Scientist: The target is the head completion protein from Ermolyevavirinae: MAEIITIDEYKAFASIEGKKNDPQIAALIKSCSEIVQEFIGYPLTATGDIEATIRTRAHTTEYMLPNFEMDVSDVKYIPRGDDASSGVSLDKHDYYVADTGKLELYSLVPNNGDNILISYSIAAPDLESIKLATMLLVKYYYKEEFNKTSVGAGGQTVSYQTGKNFPPHVRAILMMHRMF

The starting minibinder is: QSLNEKVKIKLDAKLEDSDDPDDRILAQAKIYLDVVTAVMAQYGGGEPSKSSASYDPKKGILYIRVKDDDSGDVYRIEVQIYDDGTDVTAKRL

The two are predicted to dock like this:
């Protein structure tokens, strides 16, 4: 999975100078980016690019997409069993993507169990929100690792949380951007 | 039957007017959490299983879609945010 933030972005956010903890920070960025993408339900690059696959149903020409106000670059129809590379890009006049994330197909009537591959980018404000949530999560776990060093010999077992126990404000941001 | 009504909720939330975009994002997330909690409580209260949100700064409206995991119902929520308050409407799709 892609890393949602760069180490330079995080260090600017957290006011960290120097390179002493770069290996730890890089590992946290990787882990937190994976946790965030798993929670929101789609992969995301640091530039906001997404490829989403929708399984089609027979006689259905309307599909819900995971995001609002997308900048769609390609819609590709892929018959069941075919590779994405052999799929056919739809003419932009043969579909419509509403700002509310609804895809309408004007000419194609899909078969059951085929795929639509949609390549798009999310709006810059949405990308910035997801990056903030990722940075806050990295900061949360970075503090936890620092606290592990401080807590030491108390017999406590310290483990990283998976994404279900996000800090409430991180969860709220990510719920705003979760795949629908 | 479509539900389209004002949701009466108490919000302790204001749109942050800080120049720092992080503060504005956090303020929106707080409004989102409060509104979704209230709408779910009013309409039979399953855990939201999927949602999405988008803010239009020109209109001052936060648009929310949320699915009630228990009923499968999908709600479209519009949060009109003013300097001194909010209006919330909800519609079942």
């Amino acid at each position: 999975m892609a890393e949602i933030i760069t180490i330079d972005e995080y260090k600017a956010f957290a006011s960290i100078e120097g390179k002493k903890n770069d290996p730890q920070i890089a590992a946290l960025i990787k882990s937190c980016s994976e946790i965030v993408q798993e929670f929101i339900g789609y992969p995301l690059t640091a530039t906001g690019d997404i490829e989403a696959t929708i399984r089609t149903r027979a006689h259905t020409t309307e599909y819900m997409l995971p995001n609002f106000e997308m900048d769609v670059s390609d819609v590709k129809y892929i018959p069941r069993g075919d590779d994405a590379s052999s799929g056919v890009s739809l003419d932009k006049h043969d579909y419509y993507v509403a700002d509310t994330g609804k895809l309408e197909l004007y000419s194609l009537v899909p078969n059951n169990g085929d795929n639509i591959l949609i390549s798009y980018s999310i709006a810059a404000p949405d990308l910035e929100s997801i990056k903030l949530a990722t940075m806050l999560l990295v900061k949360y776990y970075y503090k936890e690792e620092f606290n592990k060093t401080s807590v030491g010999a108390g017999g406590q077992t310290v483990s990283y949380q998976t994404g279900k126990n996000f800090p409430p404000h991180v969860r709220a941001i990510l719920m705003m951007h979760r795949m629908f | 039957q479509s539900l389209n009504e004002k949701v009466k909720i108490k919000l302790d939330a204001k749109l942050e007017d800080s120049d720092d975009p992080d503060d504005r994002i956090l303020a929106q997330a707080k409004i989102y959490l409060d509104v979704v909690t209230a709408v779910m409580a009013q309409y039979g209260g399953g855990e939201p299983s999927k949602s999405s949100a988008s803010y239009d700064p020109k209109k001052g409206i936060l648009y929310i879609r949320v699915k009630d995991d228990d009923s499968g119902d999908v709600y479209r929520i519009e949060v009109q945010i003013y300097d001194d308050g909010t209006d919330v409407t909800a519609k079942r799709l």

All structures and outcomes here are computed, not measured.

Is L15V/R65E in the binder likely to harm binding?

Colleague: Yes, likely harmful, so the starting design remains the parent sequence. Binder R65, on strand 2, lies against target F68 and F180 and hydrogen-bonds to the backbone of target T100, while binder loop residue L15 has no consistent contact. The variant cannot be placed reliably. Trading arginine for a shorter, acidic side chain is the more plausible cause, though the swaps are not separated.

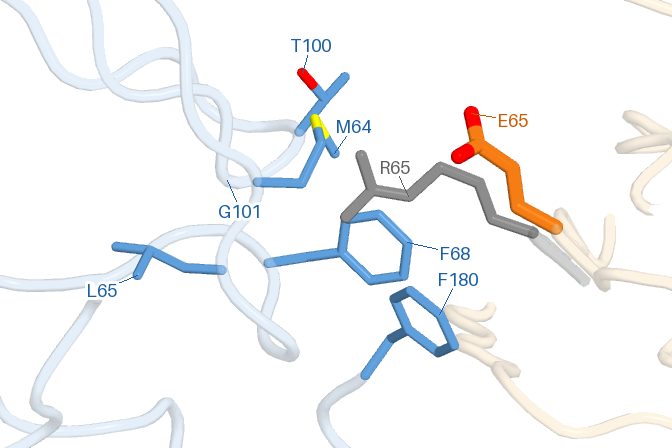
R65E near target F68, T100 and F180, with the old side chain gray, the new one orange and target residues blue. Here and below, any dashes link polar atoms that lie close in one sampled model; the text counts only contacts that most of the models share.

Scientist: How does S51Y/S52T change binding?

Colleague: It erodes predicted binding badly and leaves no dependable pose. On binder strand 1, S51 touches target M175 and hydrogen-bonds to its backbone, while S52 only brushes the target. Tyrosine may be too bulky for the serine's place, but threonine could also contribute.

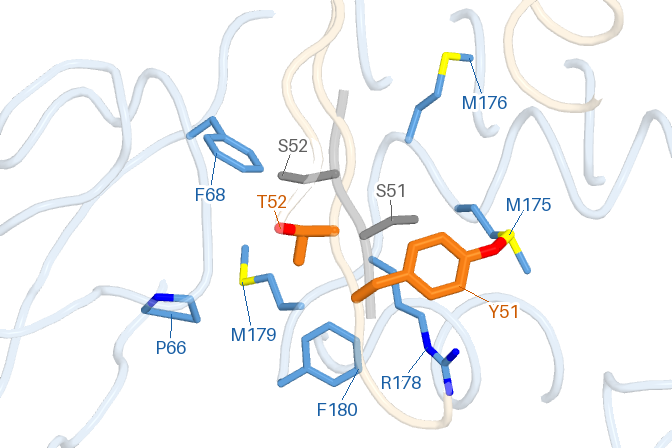
S51Y/S52T beside target F68, M175, M176, R178 and F180.

Scientist: In the model, does V66R tighten or loosen the complex?

Colleague: It loosens it greatly, and no clear binding mode remains. Binder V66, on strand 2, only grazes target F180, so lost contact hardly explains this. A long, charged side chain may disturb the binder's own packing.

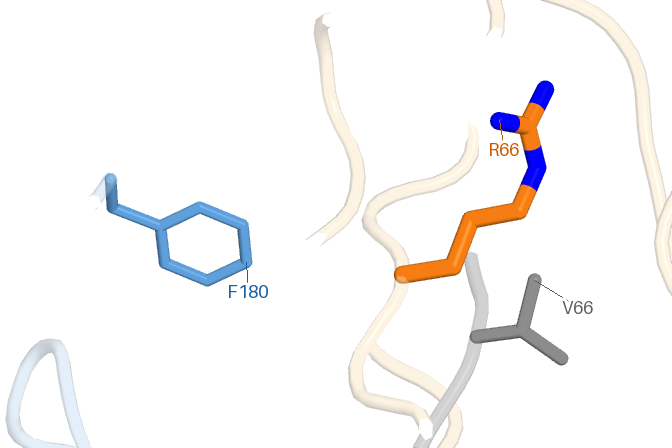
V66R next to target F180.

Scientist: Is the Y32K/V74W design worse at binding than the parent sequence?

Colleague: Yes, it is predicted to be far worse, with no trustworthy placement. Binder Y32, on helix 1, rests on target M175 and M176, and binder V74, on strand 3, meets target F180. Lysine probably covers methionines less well than an aromatic ring, and tryptophan may crowd the phenylalanine. Either could be responsible.

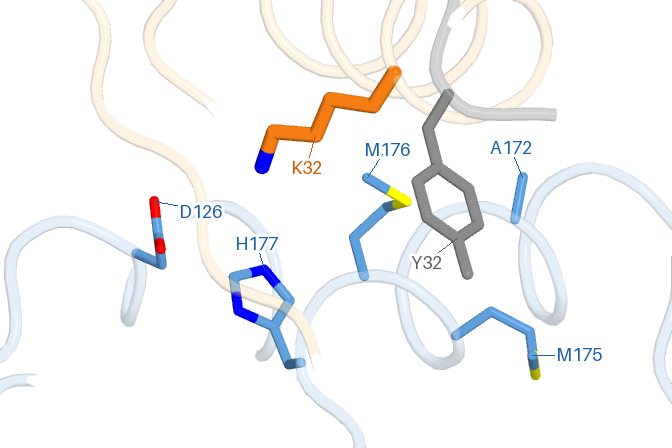
Y32K near target A172, M175 and M176.

Scientist: Give me a verdict on the predicted effect of A29L/S51D.

Colleague: Decline. It is a steep one, and the model settles on no convincing complex. Binder A29, on helix 1, sits against target A172 and I173, where leucine may not fit. At binder position 51, aspartate adds charge beside target M175 and cannot donate a hydrogen bond as serine's hydroxyl does.

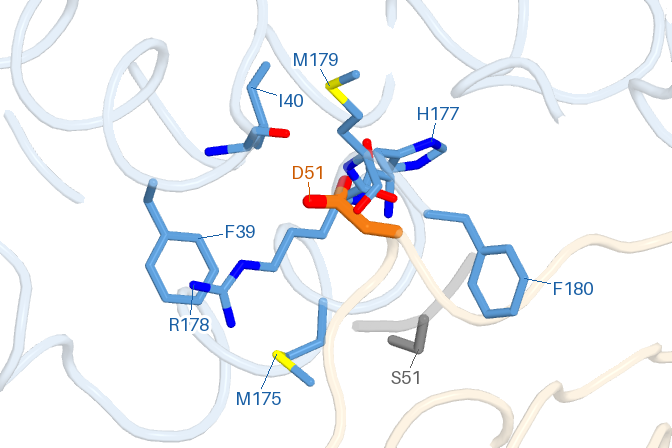
S51D laid onto the parent's pose, near target M175, R178 and F180.

Scientist: Tell me plainly whether D22Y/L62F helps or harms binding.

Colleague: It helps greatly in the prediction, and this design becomes the parent sequence. On binder helix 1, D22 touches only target L132, whereas Y22 also reaches F13 and M135. On binder strand 2, L62 skims target M176, but F62 rests against it. Both rings seem to cover hydrophobic surface better, though neither can take the credit alone. Binder P21 and K67 also gain contact with target E128 and F180, respectively.

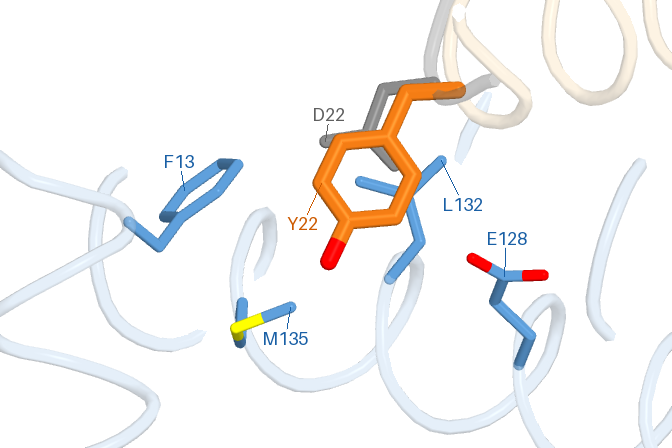
D22Y among target F13, E128, L132 and M135.

Scientist: Is S51I likely to be harmful?

Colleague: Yes, likely very harmful. Binder S51 lies against target M175, and with isoleucine there the binder has no reliable position. This swap stands alone, so position 51 itself matters. Despite the hydrophobic neighbour, the site appears to need something small, perhaps with a hydroxyl.

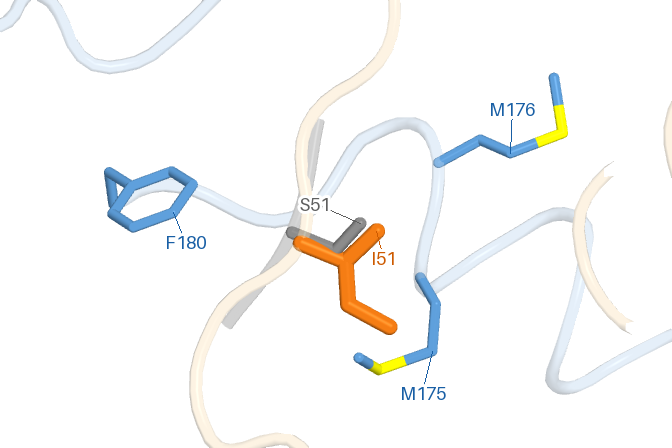
S51I overlaid on the parent's pose, with target M175, M176 and F180.

Scientist: Briefly, what does R76F do to binding?

Colleague: It boosts predicted binding and joins the parent sequence. Binder R76, on strand 3, scarcely reaches target T100, and F76 has no consistent target contact in this design. Binder L26 gains target L132, while binder A29 loses target A172. These contacts do not explain the gain.

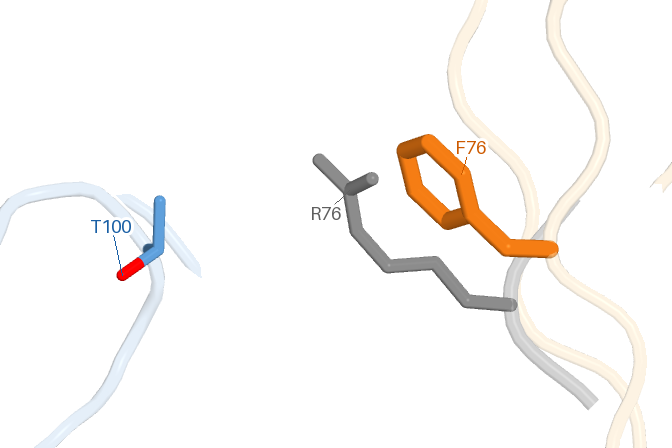
R76F near target T100.

Scientist: Does S49Q/S52Q tighten or loosen the modelled complex?

Colleague: It tightens it, and both strand 1 swaps carry forward. Binder position 49 keeps its backbone hydrogen bond to target R178. Binder S52 touches just target F68, whereas Q52 meets target N67, F68, H177 and F180 and hydrogen-bonds to the backbones of F68, H177 and R178. Glutamine's reach and amide seem suited to bridging the target's loop and its C-terminal stretch. That is the likelier source of the gain, although no design isolates it.

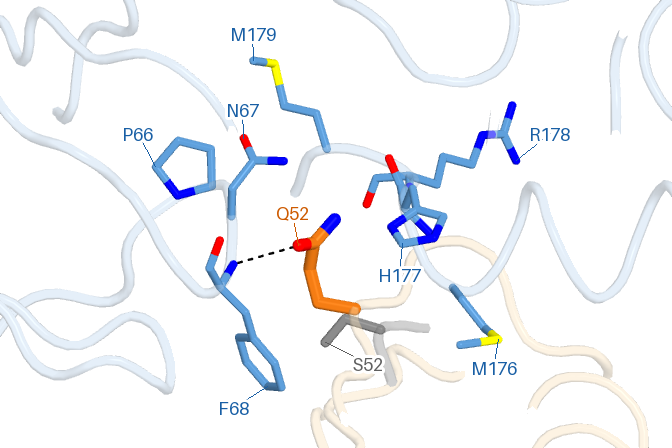
S52Q among target N67, F68, H177 and R178.

Scientist: Does S54R/R65Q bind worse than the parent sequence?

Colleague: Yes, it is predicted to be worse. Binder R65 now lies against target M64, F68 and F180 and hydrogen-bonds to the backbones of target L65 and G101. Glutamine keeps only the F68 contact. On binder strand 1, S54R trades target E69 for F68 and a hydrogen bond to the M176 backbone. That apparently fails to compensate, and binder Y22 also loses target M135.

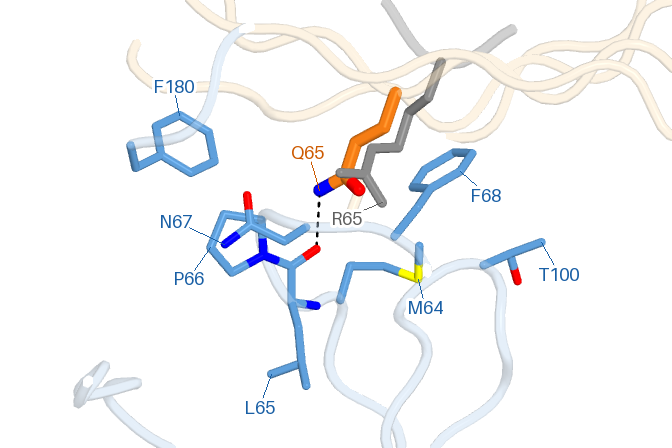
R65Q near target M64, L65, F68 and F180.

Scientist: What is the expected consequence of K50V/R65L?

Colleague: Decline. The drop is large. On binder strand 1, valine at 50 touches target F180 as lysine does. Leucine at binder 65 keeps target M64 and F180 but loses F68 and the backbone hydrogen bonds, suggesting that hydrophobic contact cannot replace arginine's polar tip. Other contacts shift too, with binder A29 leaving target A172 and I173, so the cause is uncertain.

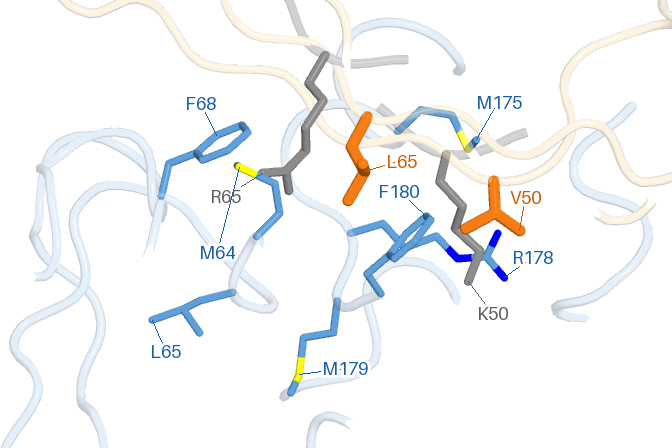
K50V/R65L beside target M64, F68, R178 and F180.

Scientist: Put plainly, does I64F help or harm?

Colleague: It harms predicted binding severely. Either side chain at this binder strand 2 position only grazes target F68. Although some contacts appear elsewhere, binder S51 loses its packing against target M175, and binder Q52 loses hydrogen bonds to target F68 and H177 while gaining one to P66. The larger ring may act indirectly by displacing strand 1.

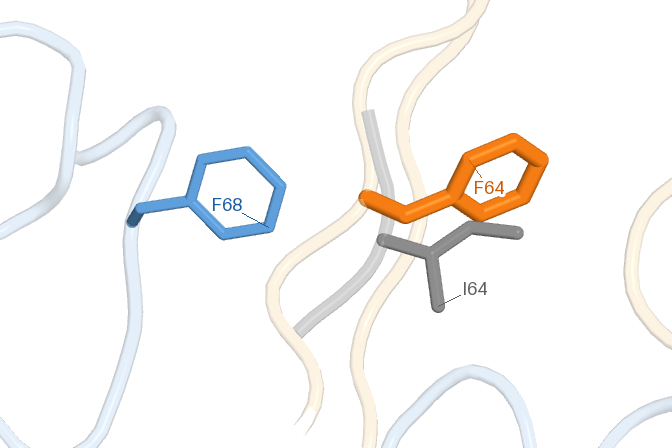
I64F next to target F68.

Scientist: Is Q28L/Y63V likely to hurt binding?

Colleague: No, likely neutral, and the parent sequence stays. Binder position 28, on helix 1, only skims target M176 with either residue. On binder strand 2, Y63V exchanges target T100 for F68, and binder Q52 loses target F180. Both swapped positions seem fairly tolerant, unless their effects cancel.

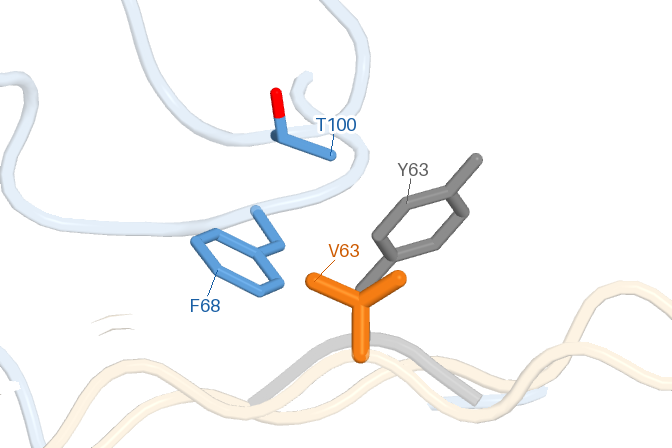
Y63V with target F68 and T100.

Scientist: In short, how does A29I/F76Y change binding?

Colleague: It sharply erodes predicted binding. Binder I29 still meets target A172 and I173, and binder Y76 adds target F68 to the T100 contact that F76 now makes. Binder R24 even gains a salt bridge to target E128. However, binder Y22 loses target F13 and M135, and binder Y32 loses target A172. Extra bulk at 29 may shift the helix, which would also fit A29L, but neither swap appears alone.

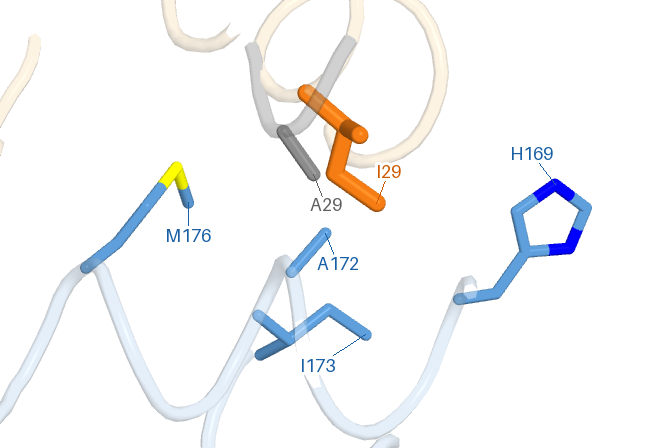
A29I beside target H169, A172, I173 and M176.

Scientist: In the model, does Q28I/S51N tighten or loosen the complex?

Colleague: It loosens it greatly. Binder I28 makes fuller contact with target M176 than glutamine does. Binder N51 still touches target M175, but the hydrogen bonds from this position to the M175 and R178 backbones disappear. Binder Q52 again gives up its bonds to target F68 and H177 for one to P66. Even a modestly larger polar residue seems to unsettle the strand, consistent with the other swaps at 51.

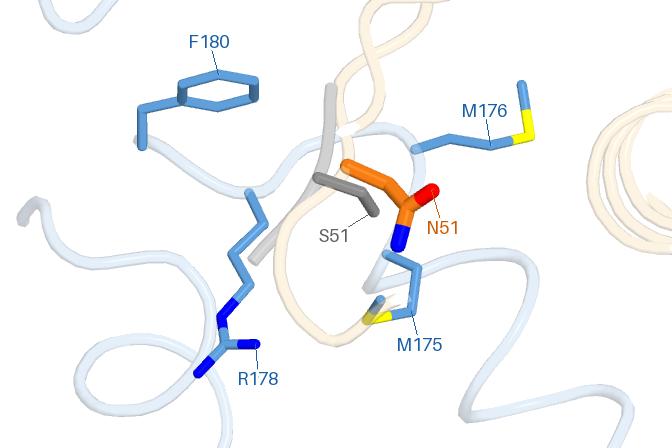
S51N near target M175, M176, R178 and F180.

Scientist: Which design comes out best overall?

Colleague: The one carrying D22Y/S49Q/S52Q/L62F/R76F, which has a confidently modelled interface and is predicted to bind far better than the start. Its sequence is: QSLNEKVKIKLDAKLEDSDDPYDRILAQAKIYLDVVTAVMAQYGGGEPQKSQASYDPKKGIFYIRVKDDDSGDVYFIEVQIYDDGTDVTAKRL

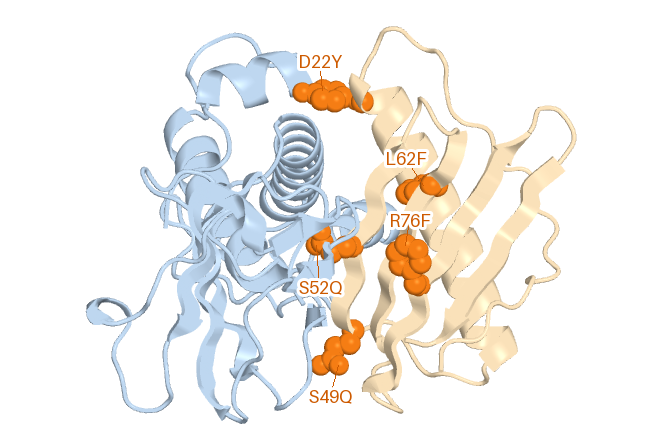
The whole final complex, with the target pale blue, the binder pale orange and side chains that differ from the start as orange spheres.

Scientist: What does this target want from a binder?

Colleague: The predictions favor hydrophobic cover over the target's helices. Binder Y22 spans target F13, L132 and M135, binder I25 and a small A29 meet target I173, and the rings of binder Y32 and F62 rest on target M176.

They also favor hydrogen bonds to the target's backbone. Binder strand 1 runs along the target's C-terminal stretch, with a small serine at 51, a longer glutamine at 52 and the backbone of A53 paired with target M176. Arginine at binder 65 supplies both a long stem for packing and a tip that donates hydrogen bonds. Phenylalanine is preferred to arginine at binder 76, for unclear reasons.

The clearest swaps to avoid are S51I, I64F and V66R, each predicted to be very damaging alone. Paired swaps also argue against other larger residues at binder 51, bulk at 29 and replacing arginine at 65.